The target is an ester cyclase from Verrucomicrobiaceae.

Target sequence: MSTLTPSEVSRLWFGDMWNKRDTGLVRELMAPDAIGTFEGGMTMVGPDGFIEFQKSFLEAVPDLKVELLKSVTEGDDVCVHWRGSGLHCGAGLGCAPSGKQIEFQGVTWLTVKNGQIVAGQDFWNLGGLMQHLAE

Starting minibinder: RRRRRRRNRREYRRILQKLVRKLMRQVNQALDNDEDEDIVFVYLFQFVLEARMHLDKLFDDDDEREELEKELEKLARRLFKLLQRMVKRHRRR

Here is the predicted structure of the unmutated complex.
């Protein structure tokens, strides 16, 4: 009970941190020097970078809902297939609010050690989503 | 306080110029290498996030931060349109 498993970390991350807007969980679940990597080589280091990412995305899509579709765990790794949805009605993504209802999916690969995320890799088409919103 | 406020605005503007140069280097490199053109919009989002982190560090006053966030939003929209034009021109080659 003292150390969260990769599966438990992922459930808190997607369920509570994202869907309940529990920003405090970012600092609890993410190691201070953890590296998050996104498509195109975009990286963020530590909880502060991810908190700003979450803040900006939620400003753009305030009603964002994240569904955990499936996950697989092996050793320290957990791989989560998720779906995001919401209304793009705010600024925060670098483009004007489009007014569009969006749905997108992706995979996040997390490495969890001692109950904390030490590395994460996102696989989703953020660039294509952003271009679609500007059309 | 007024003096510190003016210094912080100058520093923020200098940081924005540096971040725009970084963005344009990333964009030009991606286009020159014929990589996935949509990645340039991910680089723009990174620019927005980095600029916002600097805003949070440099400015404590909520009204001043909100003003500068609105200015950042306008800059980001202009850059987004520029990137769209650059991608379209590249696709025609």
């Amino acid at each position: 009970m003292s150390t969260l498993t990769p599966s438990e970390v992922s459930r808190l991350w997607f369920g509570d941190m994202w869907n309940k807007r529990d920003t405090g969980l970012v600092r609890e679940l993410m190691a201070p020097d953890a590296i998050g990597t996104f498509e195109g080589g975009m990286t963020m280091v530590g909880p502060d970078g991810f908190i700003e990412f979450q803040k900006s995305f939620l400003e753009a899509v305030p009603d964002l809902k994240v569904e955990l579709l499936k996950s697989v765990t092996e050793g320290d790794d957990v791989c989560v297939h998720w779906r995001g949805s919401g209304l793009h009605c705010g600024a925060g993504l670098g483009c004007a609010p489009s007014g569009k209802q969006i749905e997108f999916q992706g995979v996040t690969w997390l490495t969890v050690k001692n109950g904390q995320i030490v590395a994460g890799q996102d696989f989703w088409n953020l660039g294509g989503l952003m271009q679609h919103l500007a059309e | 306080r007024r003096r510190r406020r003016r210094r912080n605005r100058r520093e923020y503007r200098r940081i924005l110029q540096k971040l725009v140069r970084k963005l344009m280097r990333q964009v030009n490199q991606a286009l020159d290498n014929d990589e996935d053109e949509d990645i340039v919009f991910v680089y723009l989002f990174q620019f927005v996030l980095e600029a916002r982190m600097h805003l949070d560090k440099l400015f404590d006053d909520d009204d001043e931060r909100e003003e500068l966030e609105k200015e950042l939003e306008k800059l980001a929209r202009r850059l987004f349109k520029l990137l769209q034009r650059m991608v379209k021109r590249h696709r025609r080659r």

All structures and effects here were computed, by comparing predicted interfaces, and none was measured.

## Design 1: F45M

The binder's Phe45, in its second helix, lay against the target's Phe53, Ser56, Phe57, Leu93, Leu126 and Met130. The prediction gave reason to expect that F45M made binding much weaker. The variant could not be placed reliably on the target, suggesting that flexible methionine was a poor substitute for a rigid ring in this hydrophobic pocket.

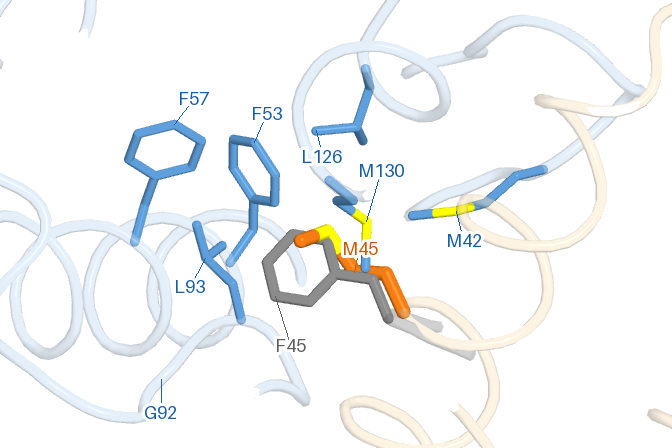
F45M near the target's Phe53, Leu93 and Met130, with the old side chain gray, the new one orange and target residues blue. Only one of the repeated predictions is pictured each time, with dashes for its possible hydrogen bonds; the discussion ignores those that don't recur across predictions.

## Design 2: V48I

The binder's Val48 only grazed the target's Gly92 and Gly94. The V48I variant seemed, in the model, to bind more strongly than the starting sequence, and it became the parent sequence. Isoleucine added light contact with the target's Ser56 and Leu93, while the binder's Arg77 gained a backbone hydrogen bond to Gly94. The extra carbon may have helped seat this target loop.

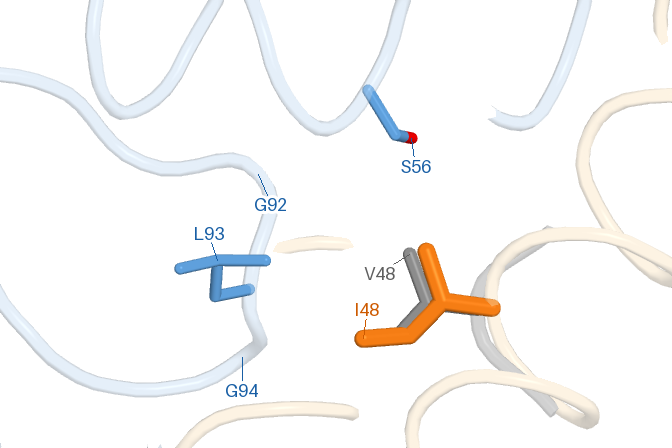
V48I beside the target's Ser56, Gly92, Leu93 and Gly94.

## Design 3: F45L+M53L+R77L

On the binder, Phe45 filled the pocket, Met53 touched the target's Asp48, Gly49 and Glu52, and Arg77 met its Gly94 and Ala96. This variant was predicted to perform worse than the parent sequence. Leu45 reached only the target's Phe53, Leu126 and Met130, Leu53 lost Gly49, and Leu77 lacked the backbone bond. Any of these losses could have contributed.

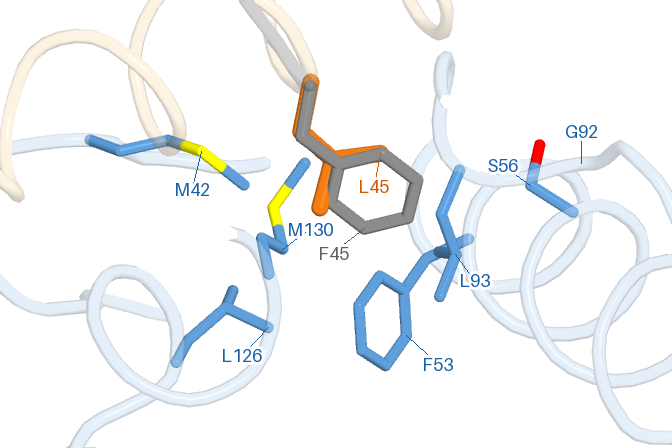
F45L among the target's Met42, Phe53, Leu126 and Met130.

## Design 4: F45R+Q46D

Next to Phe45 and its pocket, the binder's Gln46 rested on the target's Met42. Predicted affinity for F45R+Q46D was severely compromised, and no dependable complex emerged. Burying a charge among hydrophobic residues is costly, which made Arg45 a likely cause, though Asp46 was not tested separately.

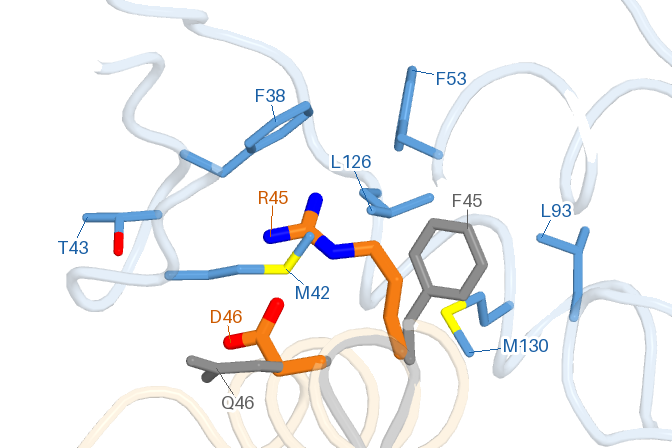
F45R+Q46D overlaid on the earlier pose, near the target's Met42, Phe53 and Leu126.

## Design 5: I39S+R52W+R77H

The binder's Ile39 touched the target's Glu39 and Gly40, Arg52 formed salt bridges with its Glu52 and Glu59, and Arg77 lay along its Gly94 loop. Together, these mutations were expected to weaken binding greatly. The model found no convincing placement. Tryptophan cannot form salt bridges, a plausible explanation, but the other two mutations may have shared the blame.

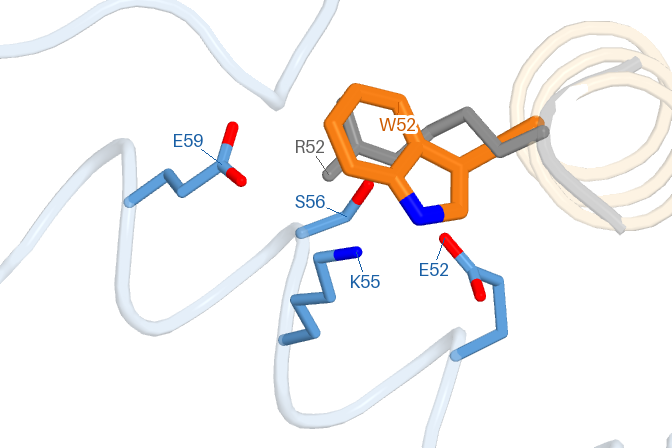
R52W overlaid on the earlier pose, beside the target's Glu52, Lys55, Ser56 and Glu59.

## Design 6: I39Y+R77Q

The binder's Ile39 still sat against the target's Glu39 and Gly40, and Arg77 against its Gly94 and Ala96. The I39Y+R77Q variant appeared in the prediction to bind more strongly, and it became the parent sequence.

Tyr39 kept the same partners, while Gln77 retained the backbone bond and added the target's Cys95. The binder's Asp38 also gained hydrogen bonds to the target's Asn125 and Gln131. A snugger fit at both sites may explain the gain, though neither mutation was isolated.

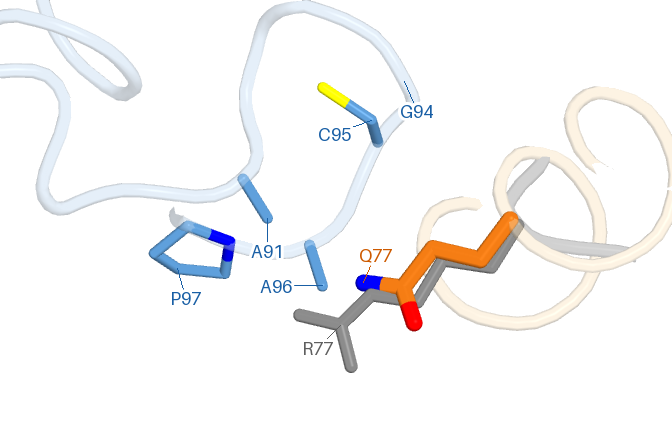
R77Q alongside the target's Gly94, Cys95 and Ala96.

## Design 7: D38E+F45M+K57R

The binder's Asp38 bonded to the target's Asn125 and Gln131, Phe45 occupied the pocket, and Lys57 had no lasting contact. In the model, this variant performed far worse than the parent sequence and had no reliable bound position. F45M had done the same alone, so little could be learned about its companions.

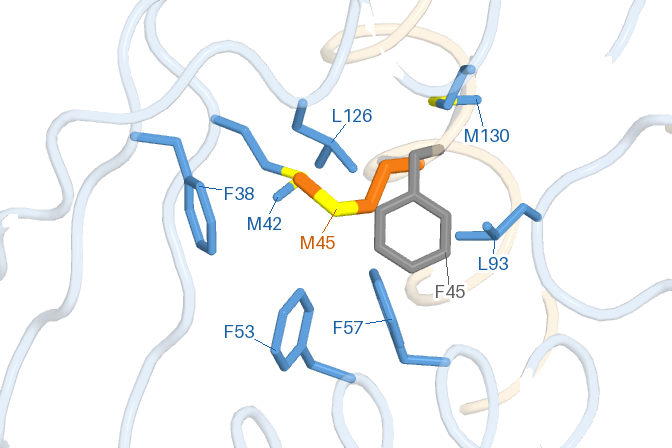
F45M overlaid on the earlier pose, among the target's Phe53, Leu93, Leu126 and Met130.

## Design 8: D56R+Q84R+R93Q

The binder's Asp56 paired with the target's Lys55 but sat close to the like-charged Glu52. Binder Gln84 brushed the target's Ala134, and Arg93 made no regular contact. Predicted affinity improved, and this variant became the parent sequence.

Arg56 formed salt bridges with the target's Asp48 and Glu52, and Arg84 settled against its Ala134. The charge reversal probably suited this acidic patch despite the target's nearby Arg27 and Lys55, although its share of the gain could not be separated.

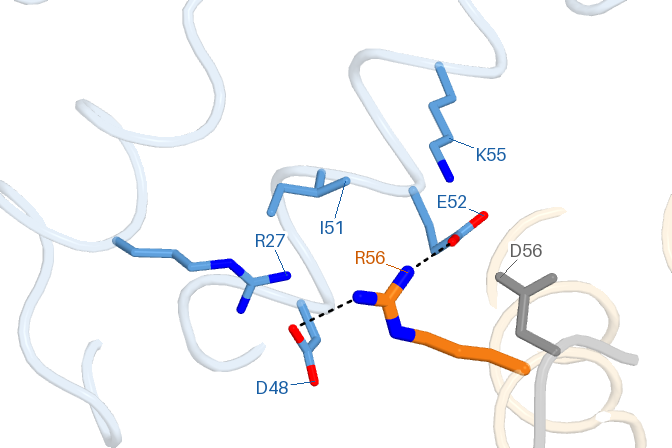
D56R facing the target's Arg27, Asp48, Glu52 and Lys55.

## Design 9: F41L+Q46N

The binder's Phe41 covered the target's Gly127, Met130 and Gln131, while Gln46 touched its Met42. F41L+Q46N was expected to make binding neither stronger nor weaker, so the parent sequence stayed. Leu41 lost Gly127 and the binder's Asp38 lost its bond to Asn125, but Asn46 bonded to the backbone of the target's Glu39. The changes may have cancelled out.

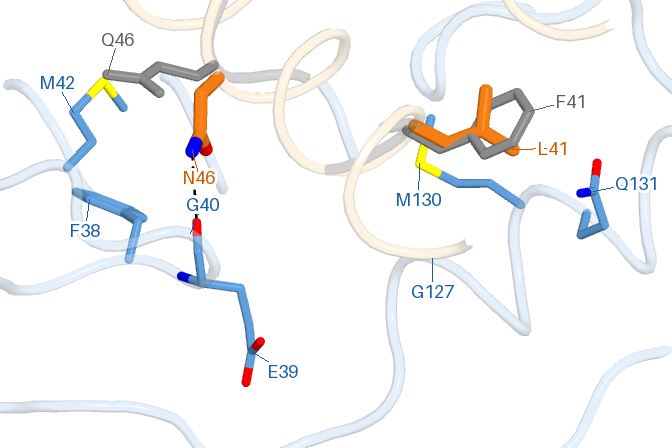
F41L+Q46N near the target's Glu39, Met42, Met130 and Gln131.

## Design 10: Q17R+F45M+F80R

The binder's Gln17 had no steady partner, Phe45 sat in the pocket, and Phe80, in the third helix, lay against the target's Gly94, Cys95, Met130 and Ala134. The modelled variant seemed to bind less strongly than the parent sequence.

Met45 kept most pocket contacts, and Arg80 bonded to the target backbone at Met130 and Gln131. Losing both rings probably cost hydrophobic packing. The contacts did not explain why the drop was milder than with F45M alone.

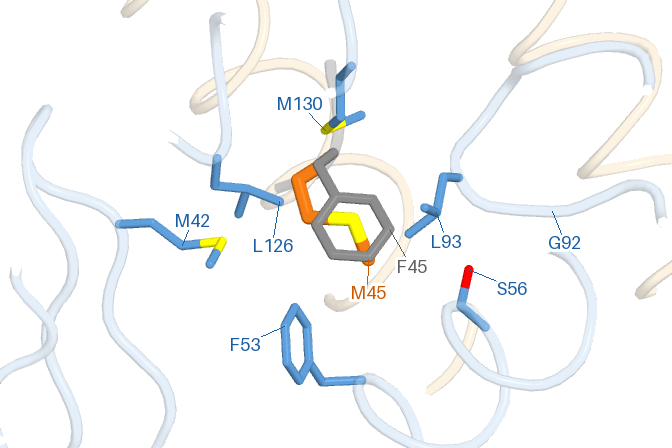
F45M among the target's Met42, Phe53, Leu93, Leu126 and Met130.

## Design 11: Y43N+F45I+R56T

The binder's Tyr43 skimmed the target's Gly40, Phe45 held the pocket, and Arg56 bridged to the target's Asp48 and Glu52. The variant's computed performance fell far below that of the parent sequence. Asn43 remained marginal, Ile45 no longer reached the target's Phe53 or Ser56, and Thr56 offered only a hydrogen bond to Glu52. An underfilled pocket and lost salt bridges were both plausible causes.

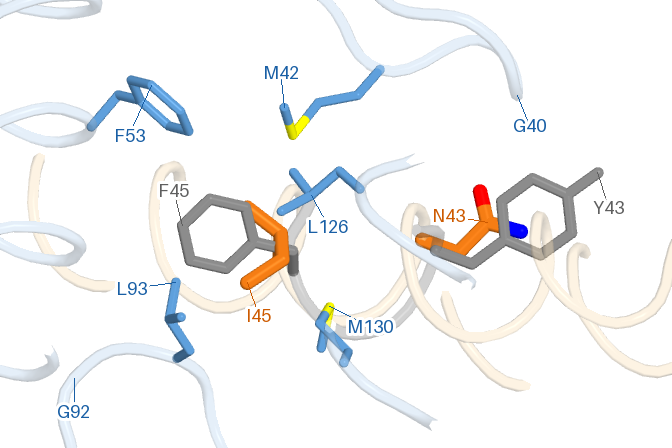
F45I and Y43N near the target's Gly40, Met42, Phe53 and Leu126.

## Design 12: F41K+Y43H+F80L

The binder's Phe41 and Phe80 both leaned on the target's Met130, while Tyr43 lightly met its Gly40. Predicted affinity was badly compromised, and the model settled on no trustworthy complex. Since leucine at binder position 41 had been tolerated in Design 9, a charge there or the smaller residue at 80 may have been responsible.

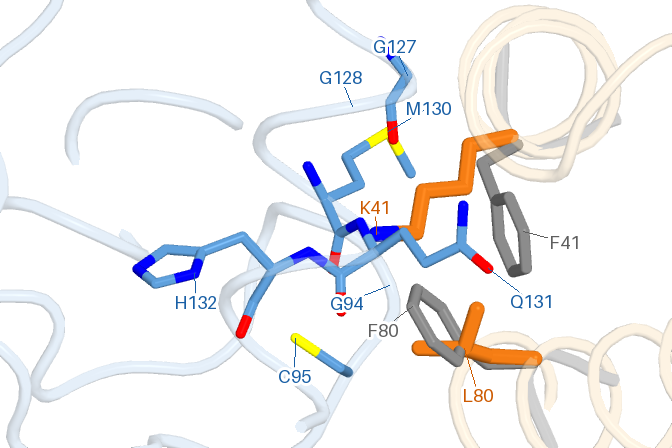
F80L and F41K overlaid on the earlier pose, near the target's Cys95, Met130 and Gln131.

## Design 13: F45H+L49Q+E73A

The binder's Phe45 and Leu49 shared the target's Met42 and Phe53, and Glu73 touched its Ala91, close to the like-charged Glu59. There was reason to expect much weaker binding from this combination. No credible bound arrangement was found, perhaps because two polar side chains now faced a greasy surface.

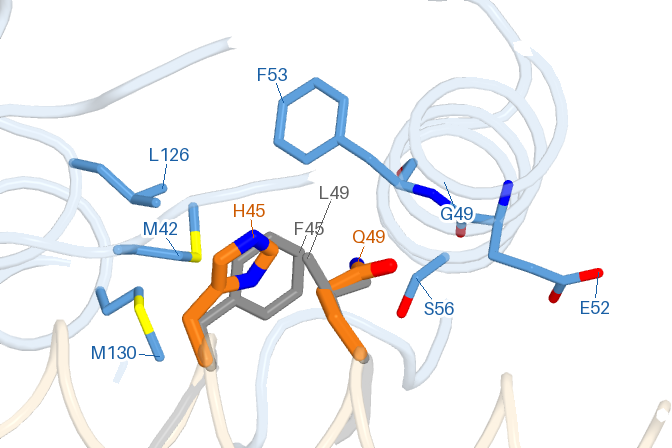
F45H+L49Q overlaid on the earlier pose, near the target's Met42, Phe53 and Leu126.

## Design 14: M53V

The binder's Met53 lay across the target's Asp48, Gly49 and Glu52. The M53V variant seemed, by prediction, to bind about as strongly as the parent sequence, which was retained. Valine lost Gly49 but kept the other two, suggesting that methionine's length mattered little here.

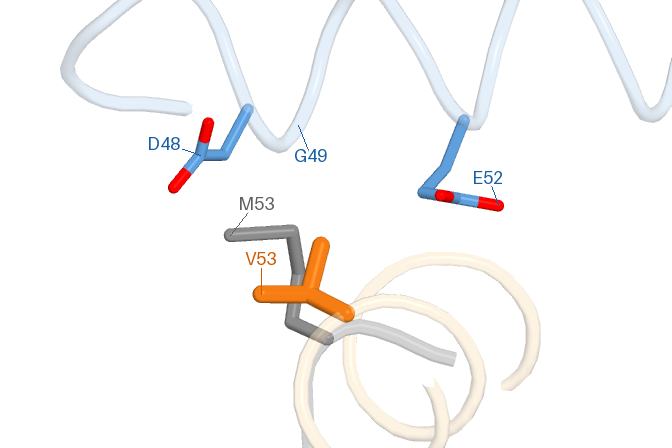
M53V beside the target's Asp48, Gly49 and Glu52.

## Design 15: D38Q+Y43F+Q46N

The binder's Asp38 bonded to the target's Asn125 and Gln131, Tyr43 grazed its Gly40, and Gln46 touched its Met42. This variant was computed to perform on par with the parent sequence and was not carried forward. Gln38 lost both hydrogen bonds, Phe43 stayed peripheral, and Asn46 again bonded to the backbone of the target's Glu39. The Asp38 bonds were apparently dispensable, or else compensated.

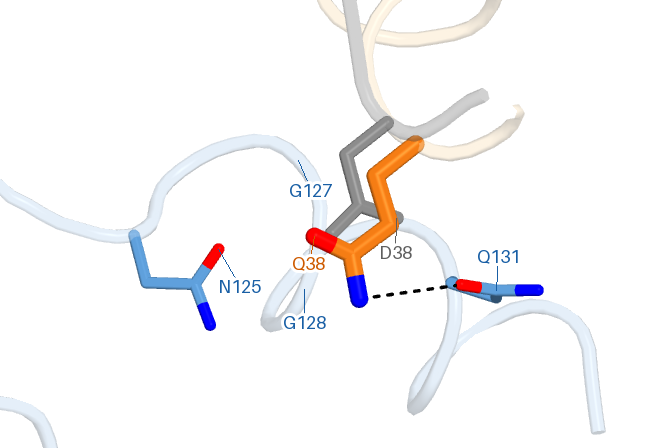
D38Q near the target's Asn125, Gly127, Gly128 and Gln131.

## Design 16: F80R

The binder's Phe80 spanned the target's Gly94, Cys95, Met130 and Ala134. Predicted affinity for F80R dropped sharply. Arginine bonded to the target backbone at Leu93 and Met130 but nestled only against Ala134, and the binder's Phe41 lost its hold on Met130. The new hydrogen bonds apparently could not replace the ring's hydrophobic packing.

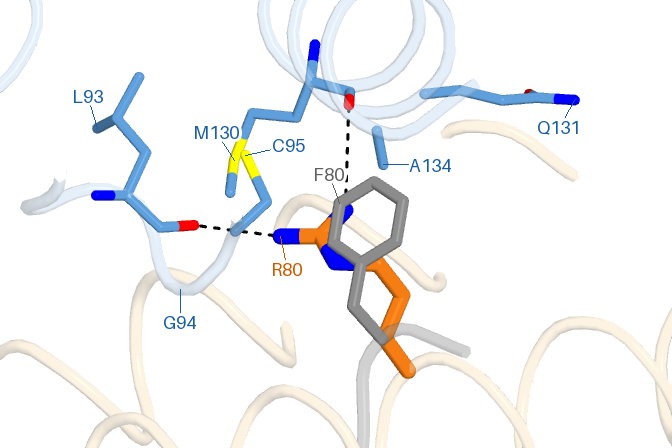
F80R among the target's Leu93, Cys95, Met130 and Ala134.

## Design 17: L49V

The binder's Leu49 rested on the target's Met42 and Phe53. L49V was expected to leave binding essentially unchanged, and the parent sequence stayed. Valine kept Phe53 and exchanged Met42 for the target's Glu52, so a smaller hydrophobic residue seemed sufficient.

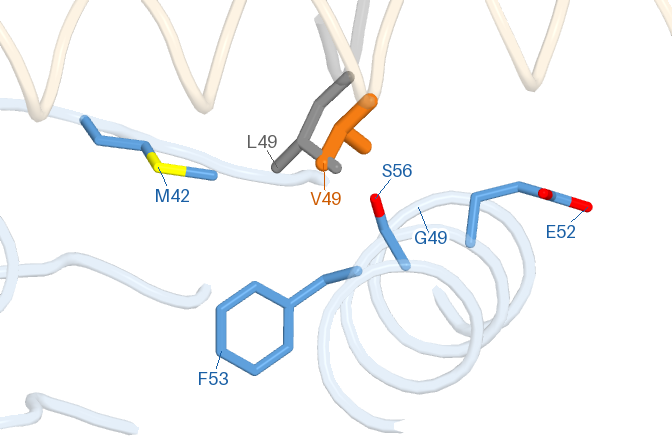
L49V near the target's Met42, Glu52 and Phe53.

## Design 18: A76G

The binder's Ala76 made only slight contact with the target's Gly94. In the model, the A76G variant seemed to bind less strongly than the parent sequence. That light contact persisted, while the binder's Met53 lost the target's Gly49. The contacts explained little, but glycine may have loosened the third helix.

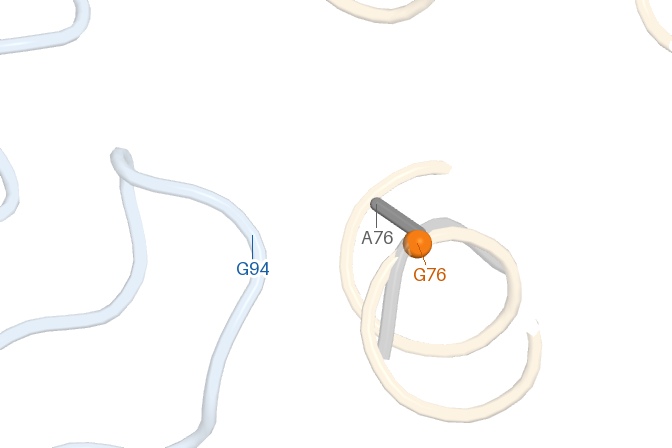
A76G next to the target's Gly94.

## The final design

Design 8 was the best overall, carrying I39Y+V48I+D56R+R77Q+Q84R+R93Q. It had a confidently modelled interface and was predicted to bind far better than the starting sequence.

Final sequence: RRRRRRRNRREYRRILQKLVRKLMRQVNQALDNDEDEDYVFVYLFQFILEARMHLRKLFDDDDEREELEKELEKLAQRLFKLLRRMVKRHRRQ

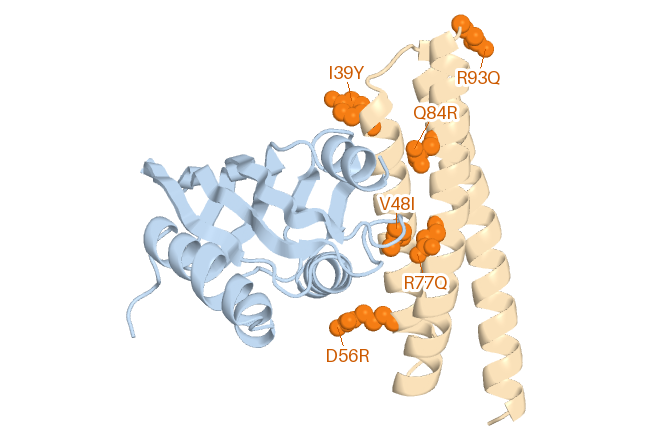
The final complex, with the target pale blue, the binder pale orange and the side chains that differ from the start as orange spheres.

## What this target wants

The predictions favored two phenylalanine anchors on the binder. Phe45 filled the pocket around the target's Phe53, Leu93, Leu126 and Met130, and every design that replaced it fared worse. Phe80 covered the target's Cys95, Met130 and Ala134. Nearby, binder positions 41, 49 and 53 accepted smaller hydrophobic residues.

Facing the target's Asp48, Glu52 and Glu59, the predictions favored arginines at binder positions 52 and 56, though neither was tested alone. Along the target's Gly94 loop, they favored Ile48 and Ala76, with Gln77 arriving in a favorable pair alongside Tyr39. Binder positions 38, 43 and 46 tolerated conservative changes.

The modelled results argued against shrinking either anchor, placing charged or polar residues on the hydrophobic patch, giving up the arginine salt bridges, or putting glycine at binder position 76.